# Mutations in a minibinder against a LuxR family regulator

The target is a LuxR family regulatory protein from Enterobacteriaceae.

Target sequence: MHKILLIDRCHYTRQGFKYWLSQNTAFSISETDNLLLAREKIIQWRPNLVIADFTSFASTLHNIQQLSSIYSACGASIRLMLLNSIRHEKIEEYCLAQGSRSLYSKSVPLAELYDTIQKQLSARPPFHPVRQYTSPLLTLREERILKLWTDEANNDFIATIMGISTKTVYTYKRNIRMKLGINNRYSLFIEQQH

Starting binder: MEEEKFISEEELERRKKEFPSVIRKLEEKARELGLEGDASLKRKIDYAMIIAIEGDEEVFKENLRDYFGFDEEEVEEIAREAMRLVS

Co-folded model of the target and the binder:
Amino acid sequence: MHKILLIDRCHYTRQGFKYWLSQNTAFSISETDNLLLAREKIIQWRPNLVIADFTSFASTLHNIQQLSSIYSACGASIRLMLLNSIRHEKIEEYCLAQGSRSLYSKSVPLAELYDTIQKQLSARPPFHPVRQYTSPLLTLREERILKLWTDEANNDFIATIMGISTKTVYTYKRNIRMKLGINNRYSLFIEQQH
Amino acid sequence: MEEEKFISEEELERRKKEFPSVIRKLEEKARELGLEGDASLKRKIDYAMIIAIEGDEEVFKENLRDYFGFDEEEVEEIAREAMRLVS
């Protein structure tokens, strides 16, 4: 049984890929449109392959460093296959600098994509020792607060759920912006310009 | 509408010299946990120190627990020292 995690912002694309890949009974498919939940799934579910379209997050991805948590969770043992819906030079350069294993366009024929997926699943993990890695910068509590925040919960609700004061929620939000490299509160919700 | 101004890297490095006992404890814990290969380690130390310098004691404690795994007694001791040095 090969566990495959799909990370893609586009609902239609995710459902199409999930249906297509699920026809192989040797595959167990999970999917998400949330980069923070993706980190949790990678850590807890330990997929054999992660197929990600980071370019599908370009409109919500304020700081390219936000992708570091996915690379850290994958480490050397989980293969990451990039499958881009658009060309995005900054995202592509960042991914290559992180030592990406494969980077493909979604425009390739499905048969070729399927063969590539099978090759990724059959290959042994890279033998390179994991001497350097990048761990997540957000704490687990900060990840929970960010999830609530992006779901548009107000500070009072976050404070109640987390068991902290509203002043402390403000401090957490400020520190989340610092760690993500975001200069103001609107950046989490504003479409990136390119 | 607020624009948040975060401490500069230059100012942070200057201020960190005022916290040698705190930073030493963070670095010693990182060695105990084998975190020297973590490219995020310097940033984790820096972010924790920024939070401490800004006086956000409860958030500082959370970073100590999550980043470095300090127990509650260690967390309280380190946070007390950091807050004392801030004042």
């Amino acid at each position: 049984m090969h566990k495959i995690l799909l990370i893609d912002r586009c609902h239609y694309t995710r459902q199409g890929f999930k249906y297509w890949l699920s026809q192989n009974t040797a595959f167990s498919i999970s999917e998400t449109d949330n980069l923070l939940l993706a980190r949790e799934k990678i850590i807890q579910w330990r997929p054999n392959l992660v197929i990600a379209d980071f370019t599908s997050f370009a409109s919500t991805l304020h700081n390219i460093q936000q992708l570091s948590s996915i690379y850290s969770a994958c480490g050397a043992s989980i293969r990451l296959m990039l499958l881009n819906s658009i060309r995005h030079e900054k995202i592509e350069e960042y991914c290559l600098a992180q030592g990406s294993r494969s980077l493909y366009s979604k425009s390739v024929p499905l048969a070729e994509l399927y063969d590539t997926i099978q090759k990724q699943l059959s290959a042994r993990p890279p033998f390179h020792p994991v001497r350097q890695y990048t761990s997540p910068l957000l704490t687990l509590r900060e990840e929970r607060i960010l999830k609530l925040w992006t779901d548009e919960a107000n500070n009072d609700f976050i404070a109640t759920i987390m068991g902290i004061s509203t002043k402390t929620v403000y401090t957490y939000k400020r520190n989340i912006r610092m760690k993500l490299g975001i200069n103001n509160r609107y950046s989490l919700f504003i479409e990136q310009q390119h | 509408m607020e624009e948040e101004k975060f401490i500069s890297e230059e100012e942070l490095e200057r201020r960190k010299k005022e916290f040698p006992s705190v930073i030493r404890k963070l670095e010693e814990k990182a060695r105990e946990l084998g975190l020297e290969g973590d490219a995020s380690l310097k940033r984790k130390i820096d972010y924790a120190m920024i939070i401490a310098i800004e006086g956000d004691e409860e958030v500082f404690k959370e970073n100590l627990r999550d980043y470095f795994g300090f127990d509650e007694e260690e967390v309280e001791e380190i946070a007390r020292e950091a807050m004392r040095l801030v004042s």

All structures and outcomes here are computed rather than measured, with binding predicted from a model's scoring of the interface.

## Design 1: A39T

A39T scores above the starting binder and becomes the incumbent. Ala39, in a binder loop, pairs its backbone with that of target Tyr133. Threonine keeps this pairing, packs against target Gln132, and adds hydrogen bonds to Thr134 and the Tyr133 backbone. Its small hydroxyl-bearing side chain probably suits the exposed polar groups of this target loop.

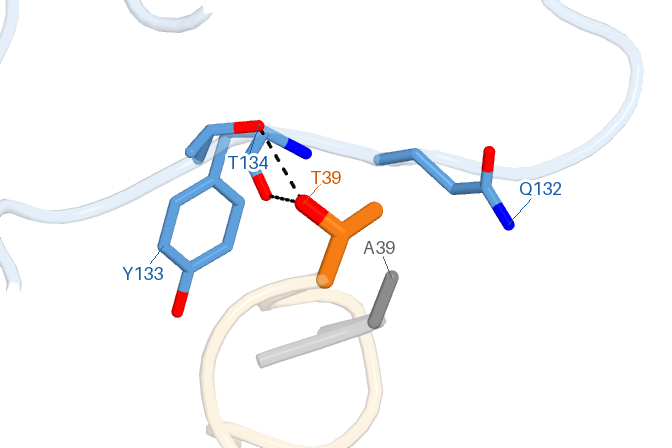
A39T beside target Gln132, Tyr133 and Thr134, with the old side chain gray, the new one orange and target residues blue. Only one of the repeated predictions is pictured each time, with dashes for its possible hydrogen bonds; the text follows the consensus of the predictions, so the two can differ.

## Design 2: E2D

E2D scores level with the incumbent and is not kept. The binder's loop residue Glu2 only grazes the target, whereas aspartate forms a salt bridge with target Arg185. An ion pair so near a chain end may be too mobile to matter.

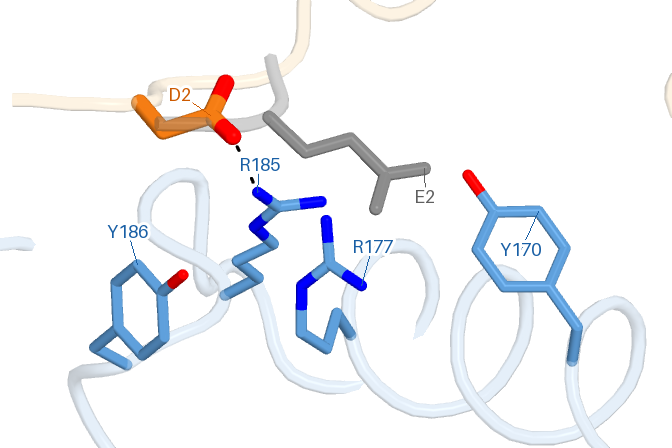
E2D with target Tyr170, Arg177, Arg185 and Tyr186.

## Design 3: E3T, S40Y and D66L

Together, E3T, S40Y and D66L are computed to be highly unfavorable. No reliable pose emerges. In the incumbent, Glu3 is peripheral, but Ser40 in helix 3 and Asp66 in helix 4 hydrogen-bond to the target backbone at Ser135 and Leu140, respectively. Bulky or nonpolar replacements could disrupt either bond.

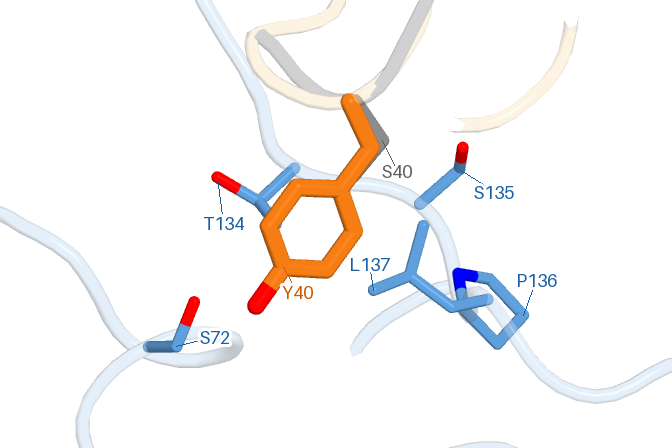
S40Y laid onto the incumbent's pose, near target Thr134, Ser135, Pro136 and Leu137.

## Design 4: E62Q

E62Q scores far below the incumbent. Both glutamate and glutamine at this helix 4 position rest against target Arg141, so the contacts do not explain the drop. Losing a negative charge beside the arginine is one possible cause.

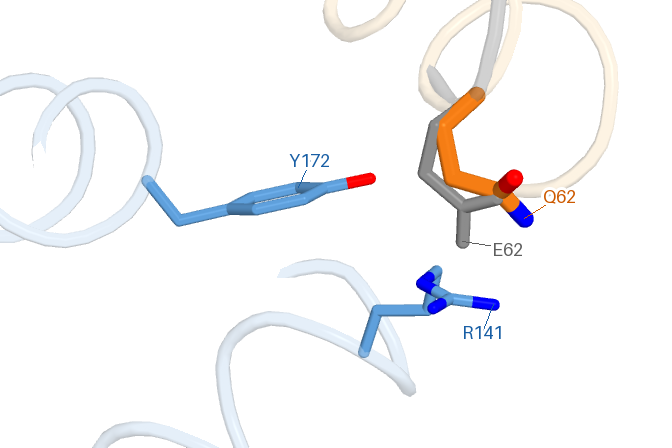
E62Q with target Arg141 and Tyr172, the old binder laid onto the new pose.

## Design 5: Y47E

Y47E is expected to reduce affinity sharply. Binder Tyr47, in helix 3, lies against target Leu137, Met178 and Lys179. The variant cannot be placed with confidence, but a carboxylate is probably a poor substitute for an aromatic ring on this largely nonpolar patch.

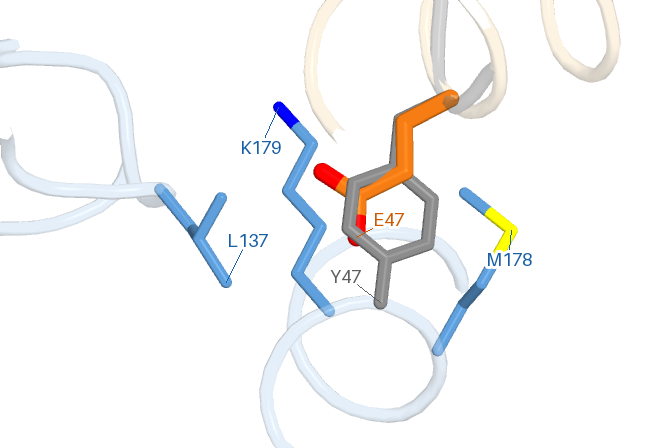
Y47E laid onto the incumbent's pose, with target Leu137, Met178 and Lys179.

## Design 6: E2Y, E4A and N63L

The combination of E2Y, E4A and N63L is far inferior by the score. Binder Tyr2 gains packing against target Tyr170, but Ala4 gives up the salt bridge to target Arg177. In helix 4, Leu63 cannot make the hydrogen bond that asparagine forms with target Lys179. Depriving that lysine of a polar partner may be costly, although no mutation is isolated here.

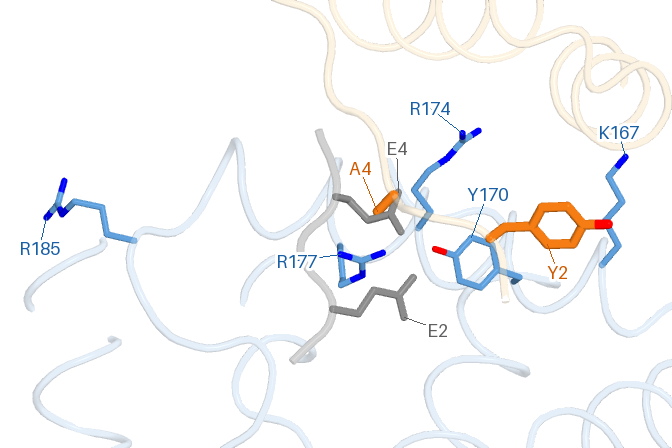
E4A and E2Y with target Tyr170, Arg174, Arg177 and Arg185.

## Design 7: D38P

D38P is expected to hurt greatly. The binder's loop residue Asp38 sits against target Tyr133 and hydrogen-bonds to both the side chain and backbone of Ser135. Proline lacks the carboxylate and constrains the loop, either of which could explain why no dependable pose is found.

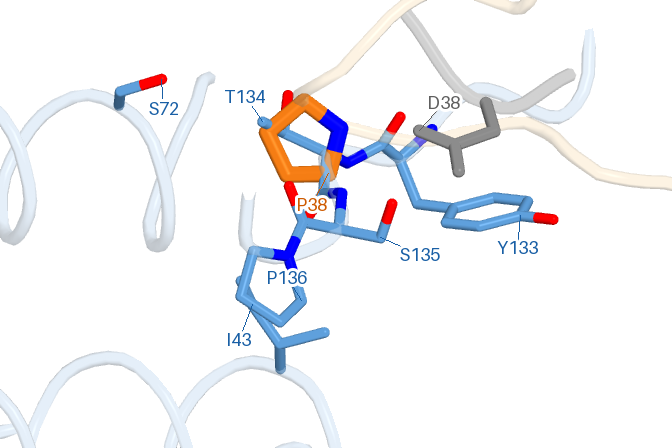
D38P laid onto the incumbent's pose, near target Tyr133, Thr134 and Ser135.

## Design 8: E4R, E62D and N63I

With E4R, E62D and N63I, the binder scores far below the incumbent. Its placement is uncertain, leaving only the old contacts as a guide. The mutations would put a positive charge near target Arg174 and Arg177, shorten the side chain meeting Arg141, and remove a hydrogen bond to Lys179. Any of these might contribute.

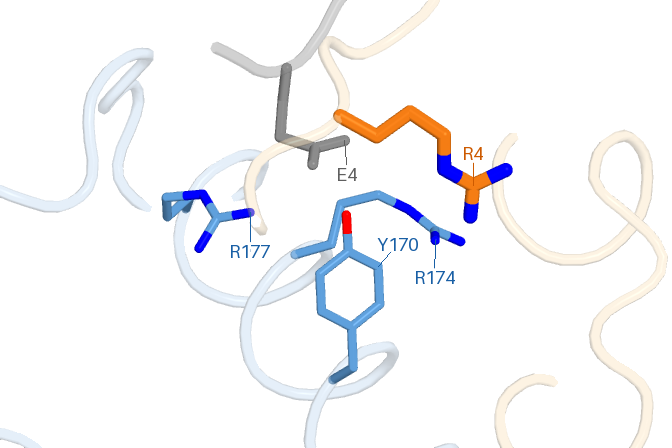
E4R laid onto the incumbent's pose, with target Tyr170, Arg174 and Arg177.

## Design 9: L35K and I51F

L35K with I51F is computed to be strongly unfavorable. In the incumbent, loop residue Leu35 brushes target Tyr133, and Ile51 in helix 3 packs against target Asn175. A rigid phenyl ring may crowd that site, but without a trustworthy pose or separate mutations the cause stays open.

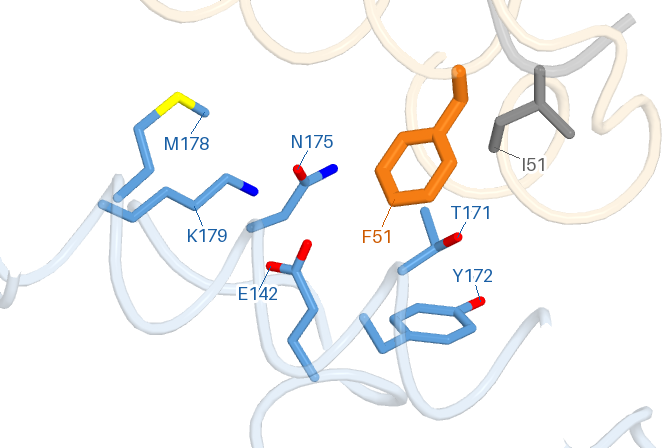
I51F with target Thr171, Tyr172, Asn175, Met178 and Lys179.

## Design 10: E3R and D66L

A large loss of affinity is predicted for E3R with D66L. Binder residue 3 remains marginal. Leu66 keeps contact with target Thr139 and reaches Pro136 and Tyr133, but forfeits the hydrogen bond to the Leu140 backbone. Binder Met1 and Val59 also lose packing. The new contacts apparently cannot replace the old ones.

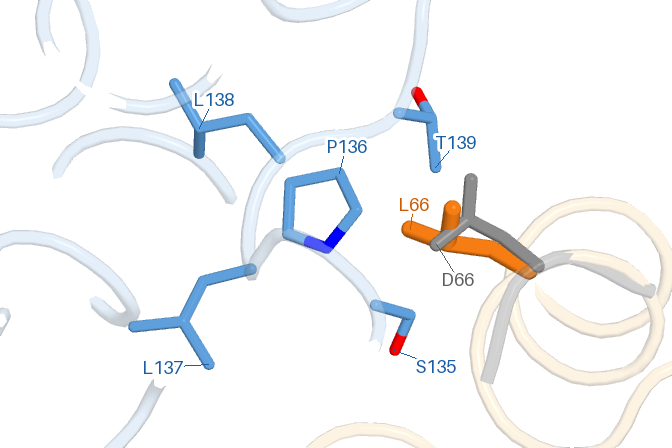
D66L with target Pro136, Leu137 and Thr139, the old binder laid onto the new pose.

## Design 11: E4R and L35Y

E4R paired with L35Y is markedly inferior by the score. Binder Tyr35, like leucine, hardly meets target Tyr133. Arg4 loses the salt bridge to target Arg177 and brings its charge close to Arg174, making repulsion a plausible contributor.

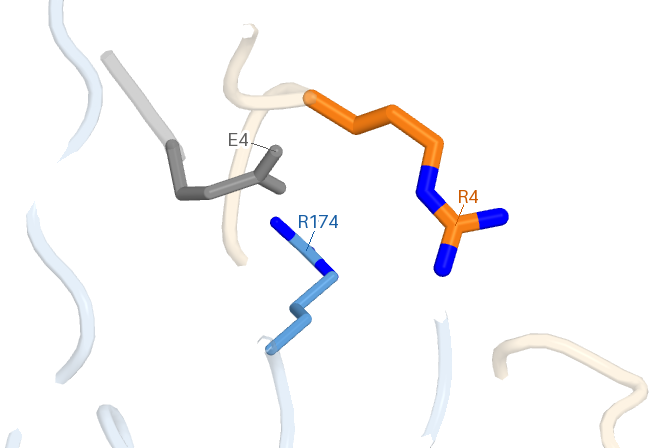
E4R beside target Arg174, the old binder laid onto the new pose.

## Design 12: F6N, K44A and E62D

F6N, K44A and E62D together are expected to hurt severely, and they yield no convincing pose. They remove the binder's Phe6 ring from target Arg174, Arg177 and Met178, delete the hydrogen bond from Lys44 in helix 3 to target Ser135, and shorten the acid beside Arg141. The separate costs cannot be told apart.

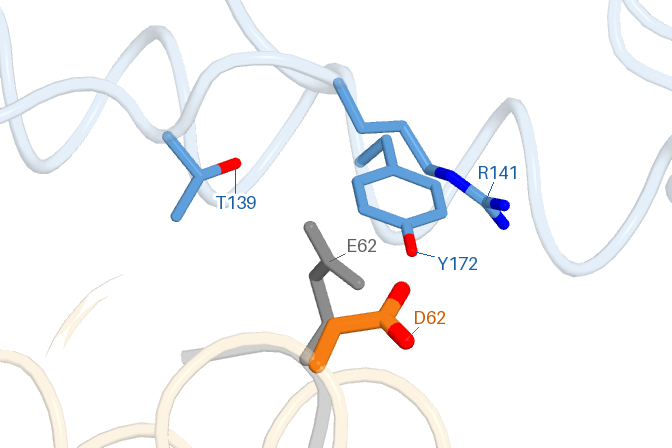
E62D laid onto the incumbent's pose, with target Thr139, Arg141 and Tyr172.

## Design 13: D38E

D38E scores far below the incumbent. The binder keeps its charge, yet, as with proline, no reliable pose results. This suggests that the hydrogen bonds to target Ser135 depend on the precise reach of aspartate.

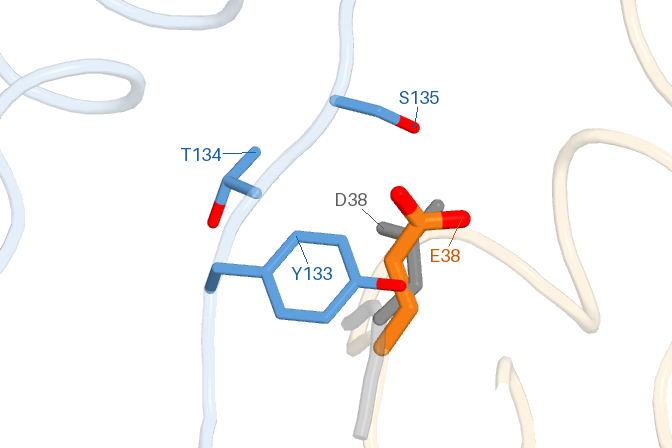
D38E laid onto the incumbent's pose, with target Tyr133, Thr134 and Ser135.

## Design 14: E54Y and D66T

E54Y with D66T is computed to be unfavorable. In binder helix 3, Tyr54 trades a salt bridge with target Arg174 for packing. Thr66 still touches target Thr139 but loses the bond to the Leu140 backbone. New hydrogen bonds from binder Glu62 to target Thr139 and Tyr172 seem insufficient to compensate.

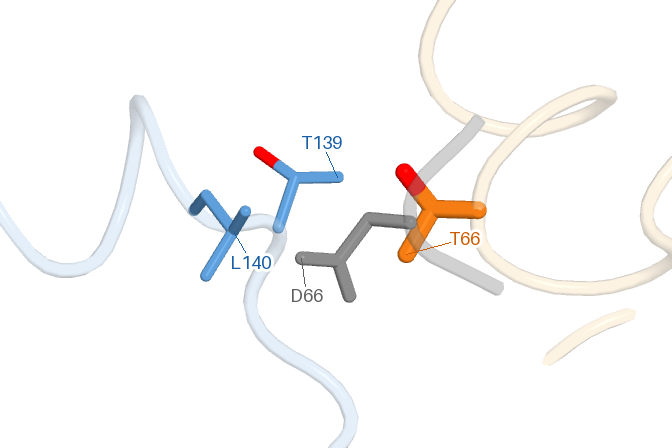
D66T with target Thr139 and Leu140.

## Design 15: F6W and K42Q

F6W with K42Q is expected to enhance affinity, and both join A39T in the incumbent. In the binder's N-terminal loop, Trp6 preserves the packing against target Arg174, Arg177 and Met178 while adding a hydrogen bond to Asn183. Binder residue 42, in helix 3, has no persistent target contact before or after. The indole, a broad ring with a hydrogen-bond donor, is the likelier contributor, though it is not tested alone.

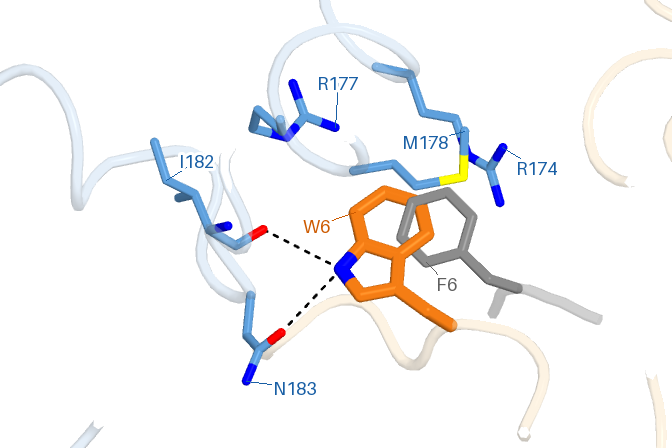
F6W with target Arg174, Arg177, Met178 and Asn183.

## Design 16: E4M, I51M and N63Y

The set of E4M, I51M and N63Y is superior by the score, and all three are carried forward. Binder Tyr63 keeps the hydrogen bond to target Lys179, adds others to Glu142 and Asn175, and packs against Thr139 and Glu142. Unlike leucine or isoleucine, it offers bulk with a polar tip.

Binder Met4 gives up glutamate's salt bridges and a backbone bond to target Asn183, and instead lies along Arg177. Met51 touches the target only lightly. The pose shifts: binder Trp6 leaves target Arg177 for Asn175 and Lys179, and binder Tyr47 loses contact with Met178. The network around Tyr63 may outweigh these losses, but the gain belongs to the whole set.

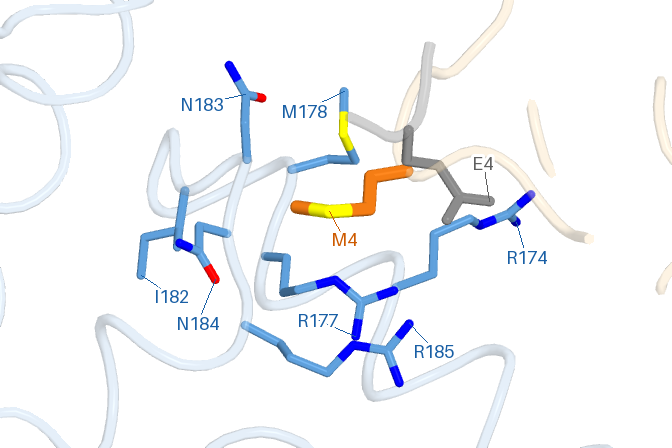
E4M with target Arg174, Arg177, Met178 and Asn183.

## Design 17: E18N and E73K

E18N with E73K is computed to be neutral, so the incumbent stands. These positions, in binder helices 1 and 5, make no lasting target contact in either form, which probably explains their indifference.

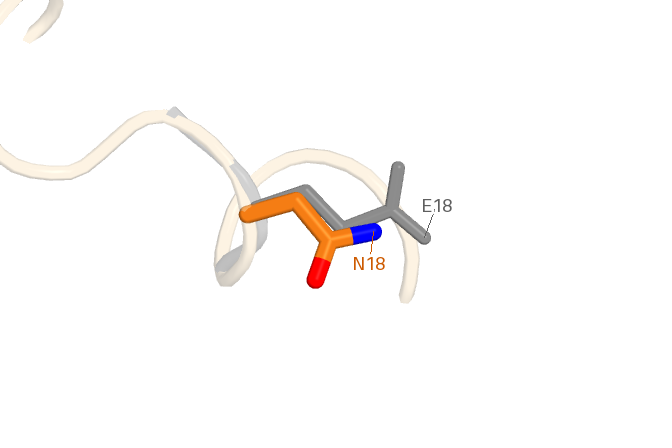
E18N with the old binder laid onto the new pose and no target residue close enough to draw.

## What the target wants from a binder

Design 16 is the best overall. It carries E4M, F6W, A39T, K42Q, I51M and N63Y, scores far above the start, and has a confidently predicted interface.

Final binder: MEEMKWISEEELERRKKEFPSVIRKLEEKARELGLEGDTSLQRKIDYAMIMAIEGDEEVFKEYLRDYFGFDEEEVEEIAREAMRLVS

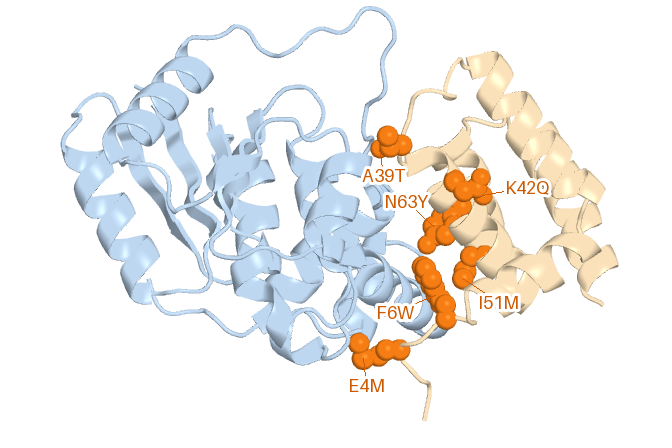
The final complex, with the target pale blue, the binder pale orange and side chains that differ from the start as orange spheres.

Along the target loop from Gln132 to Ser135, the predictions favor short polar side chains: binder Asp38, Thr39 and Ser40, supported by Lys44. Around target Leu137, Met178 and Lys179 they favor aromatic rings, supplied by binder Trp6, Tyr47, Tyr63 and Tyr67, with position 63 retaining a hydrogen bond to the lysine. They also favor keeping binder Glu54 and Glu62 beside target Arg174 and Arg141, and Asp66 at the target's Leu140 backbone.

The clearest changes to avoid are proline or glutamate at binder position 38, glutamate at 47 and glutamine at 62. Combined mutations argue more tentatively against arginine at 4, where neutral methionine is accepted, and against purely aliphatic side chains at 63 and 66.